# Mutating an antibody Fv against ZapA

The target is cell division protein ZapA from a Spirochaetales bacterium: MASQLLSVQLLGVSFTLKSDENLDYLKEVVAYYQKKIEETNRSLANGDALKTALLAGILLADELLKEREKVSLSRPEAEEAERITRSLIERIDSILA

Starting Fv, with heavy and light chains each numbered sequentially: VH: EVQLVQSGPELKKPGASVKVSCKASGYSFTVSNINWVRQAPGQGLEWMGWIDPDIGEPTYADDFKGRFVFSLDTSVSTAYLQISSLKAEDTAVYYCERESDEGNWGQGTLVTVSS VL: DIQVTQSPSSLSASVGDRVTITCITSTDVNSPLNWYQQKPGKVPKLLISGASTLQPGVPSRFSGSGSGTDFTLTISSLQPEDVATYYCLQYKHLPDTFGQGTKVEIK

The predicted pose of the binder on its target:
Amino acid sequence: MASQLLSVQLLGVSFTLKSDENLDYLKEVVAYYQKKIEETNRSLANGDALKTALLAGILLADELLKEREKVSLSRPEAEEAERITRSLIERIDSILA
Amino acid sequence: EVQLVQSGPELKKPGASVKVSCKASGYSFTVSNINWVRQAPGQGLEWMGWIDPDIGEPTYADDFKGRFVFSLDTSVSTAYLQISSLKAEDTAVYYCERESDEGNWGQGTLVTVSS
Amino acid sequence: DIQVTQSPSSLSASVGDRVTITCITSTDVNSPLNWYQQKPGKVPKLLISGASTLQPGVPSRFSGSGSGTDFTLTISSLQPEDVATYYCLQYKHLPDTFGQGTKVEIK
Repeated sequence: MASQLLSVQLLGVSFTLKSDENLDYLKEVVAYYQKKIEETNRSLANGDALKTALLAGILLADELLKEREKVSLSRPEAEEAERITRSLIERIDSILA
Repeated sequence: EVQLVQSGPELKKPGASVKVSCKASGYSFTVSNINWVRQAPGQGLEWMGWIDPDIGEPTYADDFKGRFVFSLDTSVSTAYLQISSLKAEDTAVYYCERESDEGNWGQGTLVTVSS
Repeated sequence: DIQVTQSPSSLSASVGDRVTITCITSTDVNSPLNWYQQKPGKVPKLLISGASTLQPGVPSRFSGSGSGTDFTLTISSLQPEDVATYYCLQYKHLPDTFGQGTKVEIK
């Protein structure tokens, strides 16, 4: 499949995604991330673009690990992944605060 | 292409109820919140709130807590605005809008409340 | 709730004039601020997102600037088709809040 290019603008940053994926799928992925960015931005009193992007990424990682738990991860692996995610969020908040 | 198609105009009497629909197409319905915006005749735009179609959770601006209910049916990619105990002051155009940087608006639904 | 104040409430200008509309928020909203154009009898149209990002298909005479609390929409050379009411919307703090609008007319 030929590579697809998608121009993206998020948090005032412009860039191009190159992927083997279908263009409509890429647009859907970007829209989903933008929703997470907006949720994160509303919860941060003094967040800047970098802090917002990092926390939105952490929230997506959390969702991913929880989805993996529903499909295939054993209970101990799911608990460890969740613990690590929670620990990272706490560290980022203390550093960025 | 993204489209939001709203139900047609409504003429109602005070005390009645109305349900406005907003059918979305051209994107995955659950990835974006749906905003509701009111515009009374000759007046400005007023944000009413939104519904998150991923979890079905509505958020309302203070003036719209009570008689205004947002809901959705994900099986048909449709959001709904229901207004109960209609008052003359509810006469307005009601817009649905996809929360995105693309600016996708429904065409608006005029609700007229007249005795 | 934050307050969003547009100024002026209305203006009348000649074709070719530079038009400036301001939007001031009572609390810092960073960059989540959109500008909309609503022509008479039409649905609102997004012109500018995130304070300064021009939407595809919007004429380059439109520009947005500002961050924090003070935001500006500029029309560098007013055209007859720009007769409309312009609204800003902050979407940093719930509830999202529109300005009251600025009606632009041609002299």

All structures and binding effects described here, however plausible, were computed rather than measured.

## Design 1: heavy Ser28→Asn/Val31→Phe and light Tyr91→Leu

These mutations fell in CDR-H1 and CDR-L3 of the starting template, whose uncertain placement on ZapA left the old residues without assignable contacts. Together they were predicted to be deleterious. The variant could not be placed reliably either, so no contact explained the result.

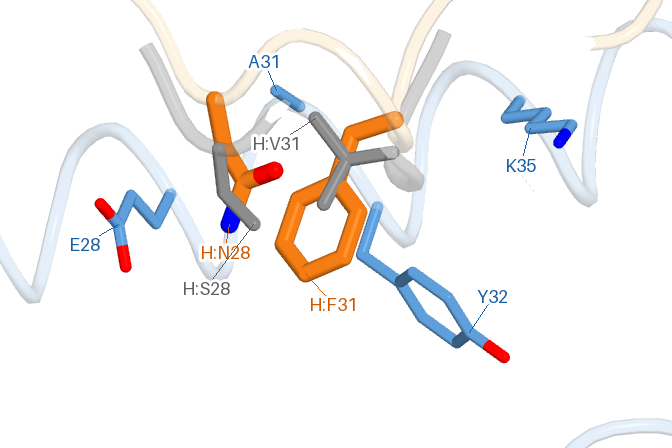
Heavy Ser28→Asn/Val31→Phe near target Glu28, Ala31 and Tyr32, with old side chains gray, new ones orange and target residues blue. Only one of the repeated predictions is pictured each time, with dashes for its possible hydrogen bonds; only those that persist from model to model count as bonds in the text.

## Design 2: heavy Asn33→Arg/Trp50→Asp

Asn33 in CDR-H1 and Trp50 in CDR-H2, likewise without known partners, both became charged. The pair was predicted to be beneficial and became the template.

A credible complex emerged, with heavy Arg33 lying against target Lys35 and forming a salt bridge to target Glu39. Heavy Asp50 made no consistent contact. Charges probably suited this highly charged helix, although neither mutation was tested alone.

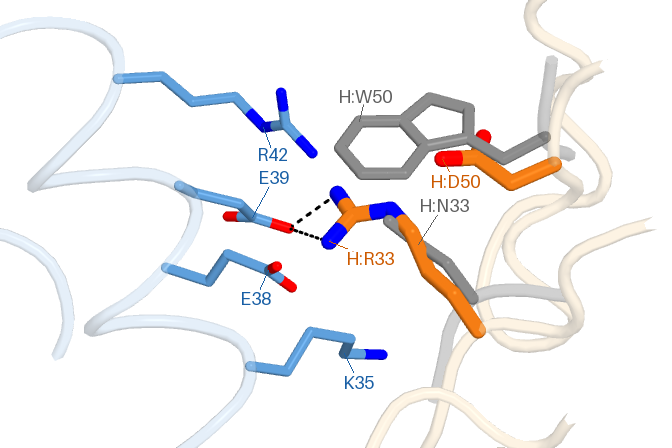
Heavy Asn33→Arg/Trp50→Asp near target Lys35, Glu39 and Arg42.

## Design 3: heavy Ser28→Asp/Val31→Ile and light Pro32→Gly

Heavy Ser28 had hydrogen-bonded to target Glu28, heavy Val31 had rested on target Ala31 and Tyr32, and light Pro32 in CDR-L1 had touched target Asn41. Replacing them was expected to hurt badly, and the binding mode became uncertain. Aspartate may have repelled target Glu28, while glycine may have loosened CDR-L1.

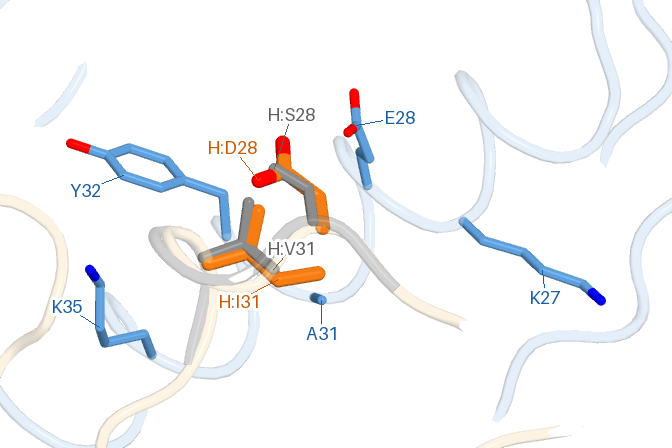
Heavy Ser28→Asp/Val31→Ile, overlaid on the template's pose, near target Glu28, Ala31 and Tyr32.

## Design 4: heavy Val31→Tyr and light Leu94→Trp

Aromatic rings replaced heavy Val31, beside target Ala31 and Tyr32, and light Leu94 of CDR-L3, which lay against target Arg42. The prediction was strongly deleterious. No dependable complex remained, perhaps because one or both sites lacked room for a ring.

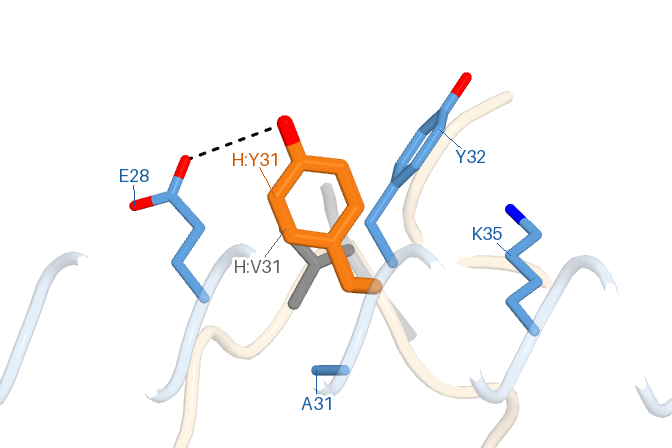
Heavy Val31→Tyr near target Ala31 and Tyr32.

## Design 5: heavy Asp54→Phe/Arg98→Lys

Asp54 in CDR-H2 had hydrogen-bonded to target Tyr32, close to the like charge of target Glu63. Arg98 in CDR-H3 had only grazed target Ala31. This combination was predicted to be severely damaging, leaving the Fv without a clear position. Phenylalanine could not keep the hydrogen bond, though the lysine may also have disturbed CDR-H3.

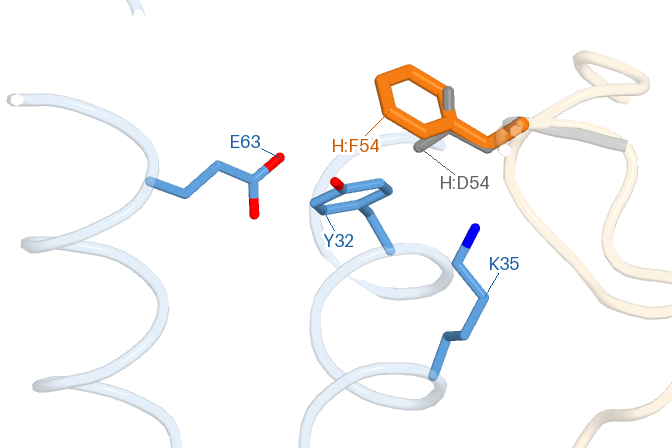
Heavy Asp54→Phe, overlaid on the template's pose, near target Tyr32, Lys35 and Glu63.

## Design 6: heavy Asp54→Glu/Asp101→Asn and light Thr53→Ser

Heavy Asp54, the partner of target Tyr32, was lengthened. Heavy Asp101 in CDR-H3 had brushed target Gln9 and Gln34, and light Thr53 in CDR-L2 had leaned on that same Gln9. The mutations were expected to help, and all three entered the template.

Heavy Glu54 kept the hydrogen bond and added salt bridges to target Lys35 and Lys36, presumably through its longer reach. Heavy Asn101 met target Gln34 and hydrogen-bonded to the backbone of target Gln9; unlike a carboxylate, its amide could donate as well as accept. Light Ser53 stayed against target Gln9. These gains apparently outweighed some lost CDR-H1 packing.

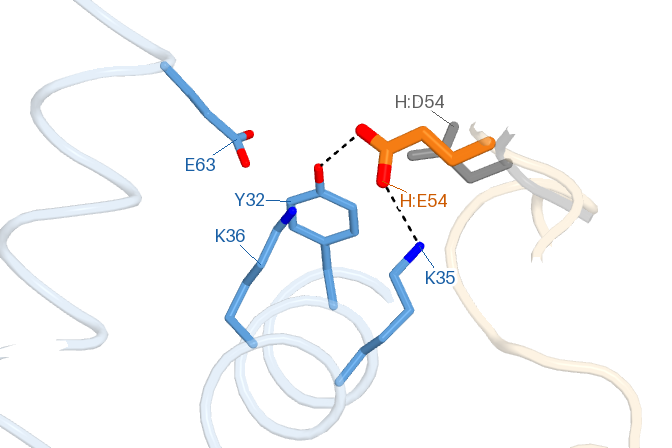
Heavy Asp54→Glu near target Tyr32, Lys35, Lys36 and Glu63.

## Design 7: light Ser31→Lys/Pro32→Leu/Ser49→Pro

Neither Ser31 in CDR-L1 nor Ser49 in the framework had a lasting partner, and Pro32 only skimmed target Asn41. The set was predicted to be highly advantageous and was carried forward.

Light Leu32 settled against target Leu11, light Lys31 covered target Gly12, and light Pro49 just reached target Gln9. Burying the nonpolar target loop was a likely source of the gain. Elsewhere, heavy Asp50 paired with target Arg42 and light Ser53 hydrogen-bonded to target Ser14, while heavy Arg33 lost its salt bridge.

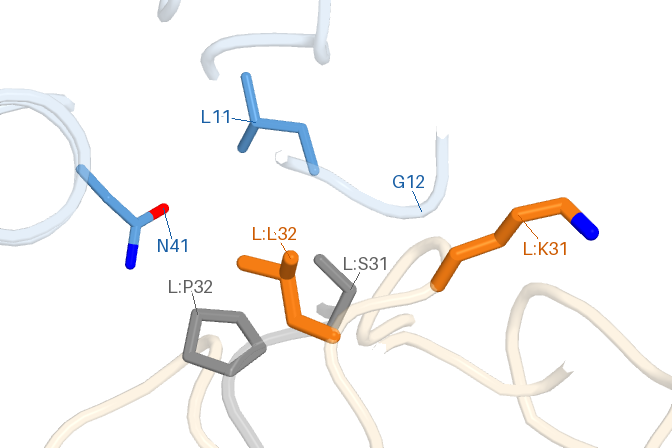
Light Ser31→Lys/Pro32→Leu near target Leu11, Gly12 and Asn41.

## Design 8: light Asn30→Gly/Tyr91→Val

Asn30 had made glancing contact with target Asp48 and Ala49, and Tyr91 with target Gln9, Glu38 and Asn41. Shrinking both was expected to hurt considerably.

Light Gly30 held no contact, and light Val91 no longer reached target Gln9. Such small losses hardly explained the effect, so the old residues may have supported their loops.

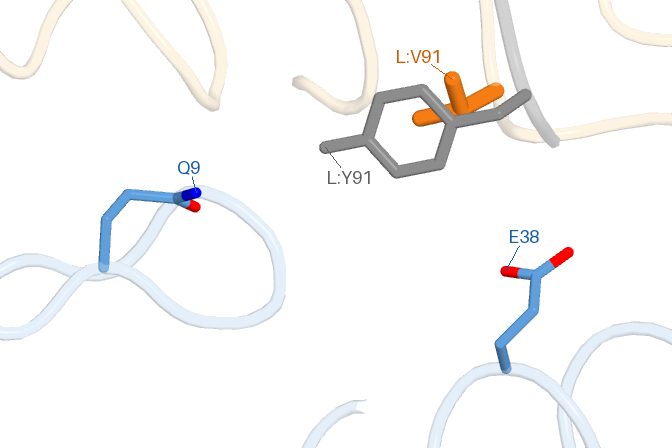
Light Tyr91→Val near target Gln9 and Glu38.

## Design 9: heavy Gly103→Ser and light Leu33→Phe

Neither heavy Gly103 in CDR-H3 nor light Leu33 in CDR-L1 had consistently touched ZapA. Their replacement was predicted to be beneficial, giving a new template.

The new side chains also stayed out of the interface, but light Pro49 sat more firmly on target Gln9. Any benefit was probably indirect, through loop shape or internal packing.

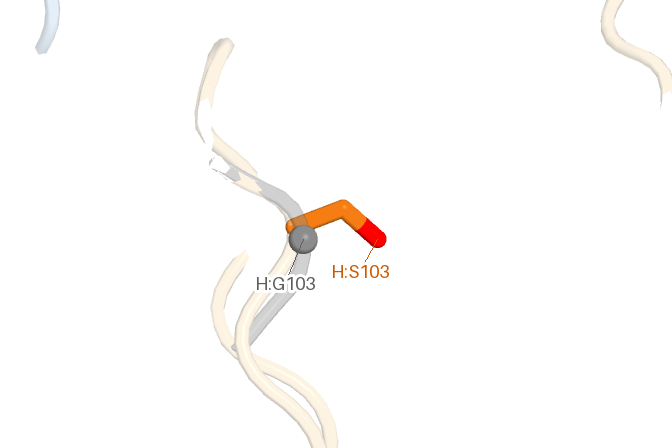
Heavy Gly103→Ser, with no target residue close enough to draw.

## Design 10: heavy Val31→Glu and light Leu32→Thr/Pro49→Gln

Heavy Val31 had contacted target Tyr32, while light Leu32 and Pro49 had covered target Leu11 and Gln9. Making all three polar was predicted to be very damaging. The model no longer settled on a trustworthy arrangement, plausibly because several nonpolar contacts were weakened at once.

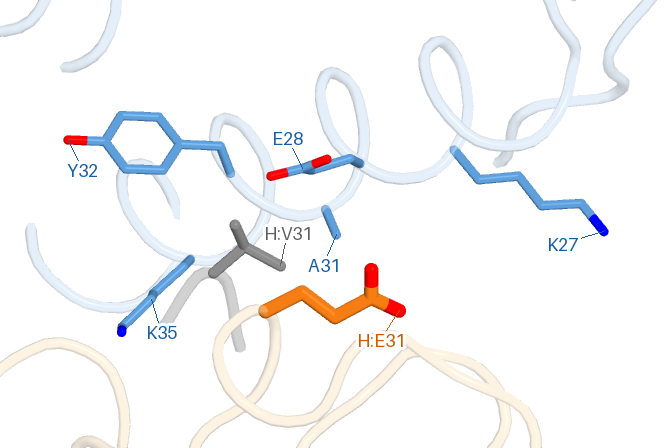
Heavy Val31→Glu near target Glu28, Ala31 and Tyr32.

## Design 11: heavy Glu102→Arg and light Leu32→Gln

Heavy Glu102 in CDR-H3 had formed a salt bridge with target Lys27, and light Leu32 had nestled against target Leu11. A strongly deleterious effect was predicted.

Heavy Arg102 put a positive charge beside that lysine. Light Gln32 left target Leu11 and hydrogen-bonded to target Asn41, which lost a bond to light Lys92. Both repulsion and lost hydrophobic contact probably contributed.

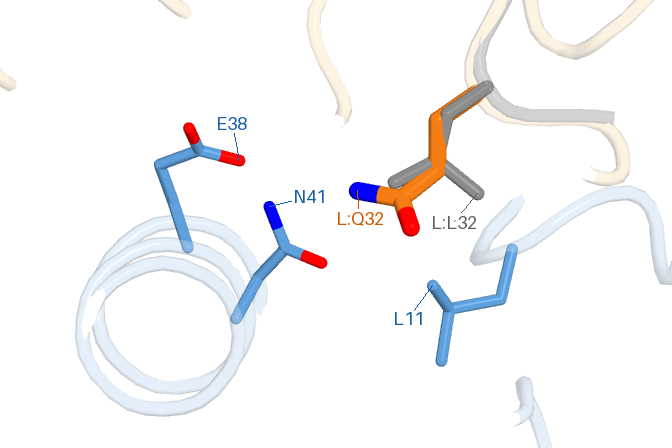
Light Leu32→Gln near target Leu11 and Asn41.

## Design 12: heavy Val31→Met/Arg33→Lys/Asp50→Glu

Val31 had touched target Tyr32, Arg33 had lain along target Lys35 near target Arg42, and Asp50 had paired with that arginine. These conservative swaps were expected to hurt substantially.

The contacts did not show why. All persisted, and salt bridges appeared from heavy Lys33 to target Glu39 and from light Asp96 to target Arg42. Light Lys92 did lose hydrogen bonds to target Asn41 and Gly47 while gaining another, suggesting a shifted fit.

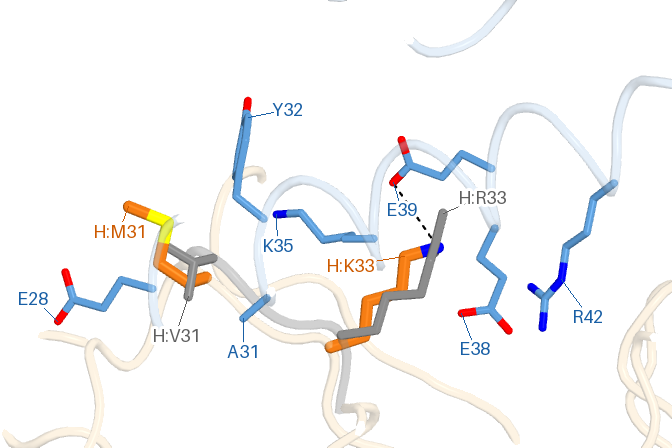
Heavy Val31→Met/Arg33→Lys near target Tyr32, Lys35, Glu39 and Arg42.

## Design 13: heavy Asn101→Gln and light Leu32→Pro/Ser53→Thr

Heavy Asn101 had hydrogen-bonded to target Gln34 and the backbone of target Gln9. Light Leu32, on target Leu11, and light Ser53, bonded to target Ser14, reverted to their starting identities. The result was predicted to be deleterious.

Heavy Gln101 and light Thr53 preserved those bonds, and the glutamine also reached target Val30. Light Pro32 gave up target Leu11, making it the likeliest cause, even though light Lys31 picked up that contact.

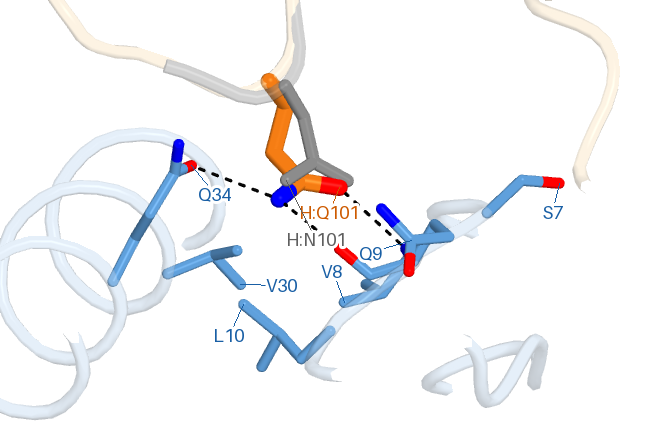
Heavy Asn101→Gln near target Gln9, Val30 and Gln34.

## Design 14: heavy Tyr27→Phe and light Gly50→Glu

Heavy Tyr27 in CDR-H1 had been in faint contact with target Glu28, and light Gly50 in CDR-L2 with target Gln9 and Gly12. The pair was predicted to be markedly damaging.

Heavy Phe27 behaved much like the tyrosine. Light Glu50 pressed against target Gln9, while light Pro49 lost its contact there and light Ser53 switched its hydrogen bond from target Ser14 to Gln9. The added side chain may have crowded this strand, outweighing a restored salt bridge from heavy Arg33 to target Glu39.

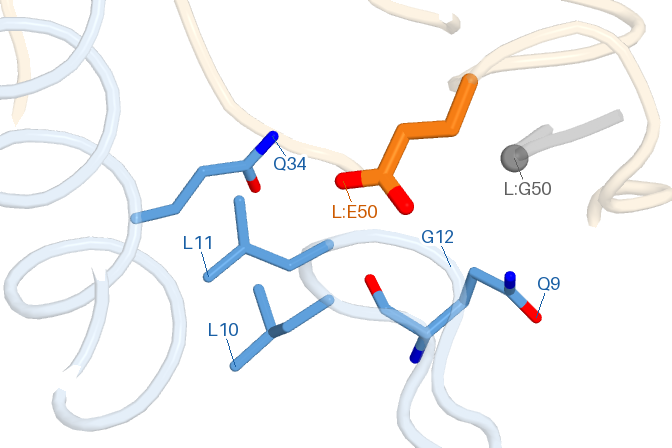
Light Gly50→Glu near target Gln9, Leu11 and Gly12.

## Design 15: heavy Thr30→Gln and light Ser53→Ala

Heavy Thr30 in CDR-H1 had hydrogen-bonded to target Lys35 through its own backbone. Light Ser53 had touched target Gln9 and bonded to target Ser14. The mutations were predicted to be neutral, and the template was unchanged.

Heavy Gln30 kept the bond, which needed no particular side chain. Light Ala53 still touched target Gln9, but the bond to target Ser14 and the light Pro49 contact disappeared, suggesting that neither was essential.

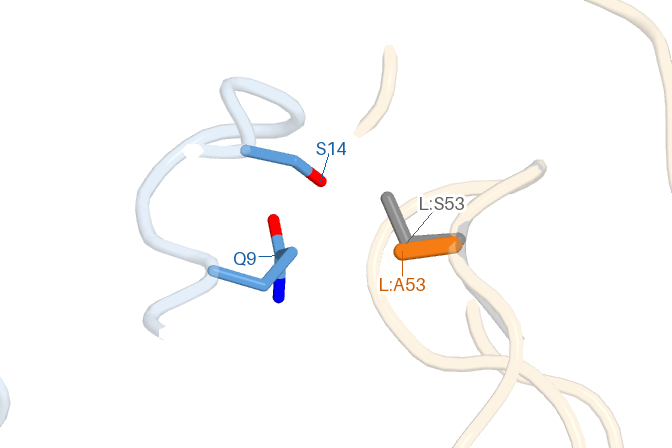
Light Ser53→Ala near target Gln9 and Ser14.

## The resulting Fv

Design 9 was the best overall, with a confidently modelled interface and a large predicted advantage over the start. It carried heavy Asn33→Arg/Trp50→Asp/Asp54→Glu/Asp101→Asn/Gly103→Ser and light Ser31→Lys/Pro32→Leu/Leu33→Phe/Ser49→Pro/Thr53→Ser.

Its sequence: VH: EVQLVQSGPELKKPGASVKVSCKASGYSFTVSRINWVRQAPGQGLEWMGDIDPEIGEPTYADDFKGRFVFSLDTSVSTAYLQISSLKAEDTAVYYCERESNESNWGQGTLVTVSS VL: DIQVTQSPSSLSASVGDRVTITCITSTDVNKLFNWYQQKPGKVPKLLIPGASSLQPGVPSRFSGSGSGTDFTLTISSLQPEDVATYYCLQYKHLPDTFGQGTKVEIK

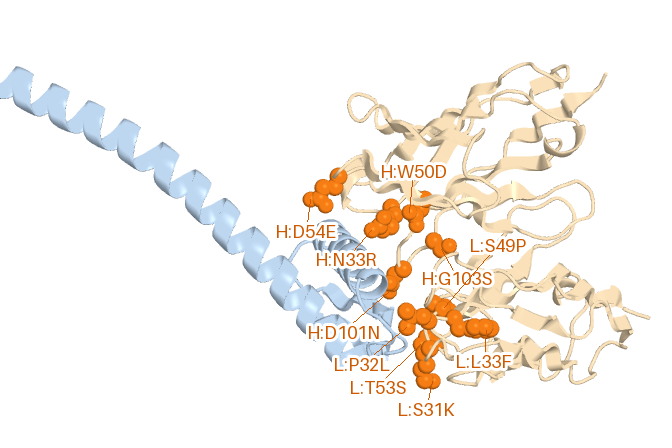
The whole final complex, with ZapA pale blue, the Fv pale orange and side chains that differ from the start as orange spheres.

## What ZapA wants from a binder

Since mutations came in groups, individual preferences remained inferences. Along the target helix, the predictions favored acids facing basic residues: heavy Glu102 at target Lys27, heavy Asp52 and Glu54 at target Lys35, that same Glu54 at target Lys36 and Tyr32, and heavy Asp50 at target Arg42. They also favored heavy Arg33 along target Lys35, a compact heavy Val31 on target Tyr32, and light Leu94 on target Arg42.

At the target's strand and loop, they favored an amide at heavy 101 for target Gln9 and Gln34, light Leu32 against target Leu11, and light Lys31 over target Gly12. Light Lys92 supplied hydrogen bonds to target Asn41 and Gly47, while heavy 30 and light 53 appeared more forgiving.

The predictions disfavored designs with a positive charge at heavy 102, aromatic rings at heavy 31, heavy 54 or light 94, a polar or shorter residue at light 32, a smaller one at light 91, or glutamate at light 50. Extra salt bridges alone did not ensure better predicted binding.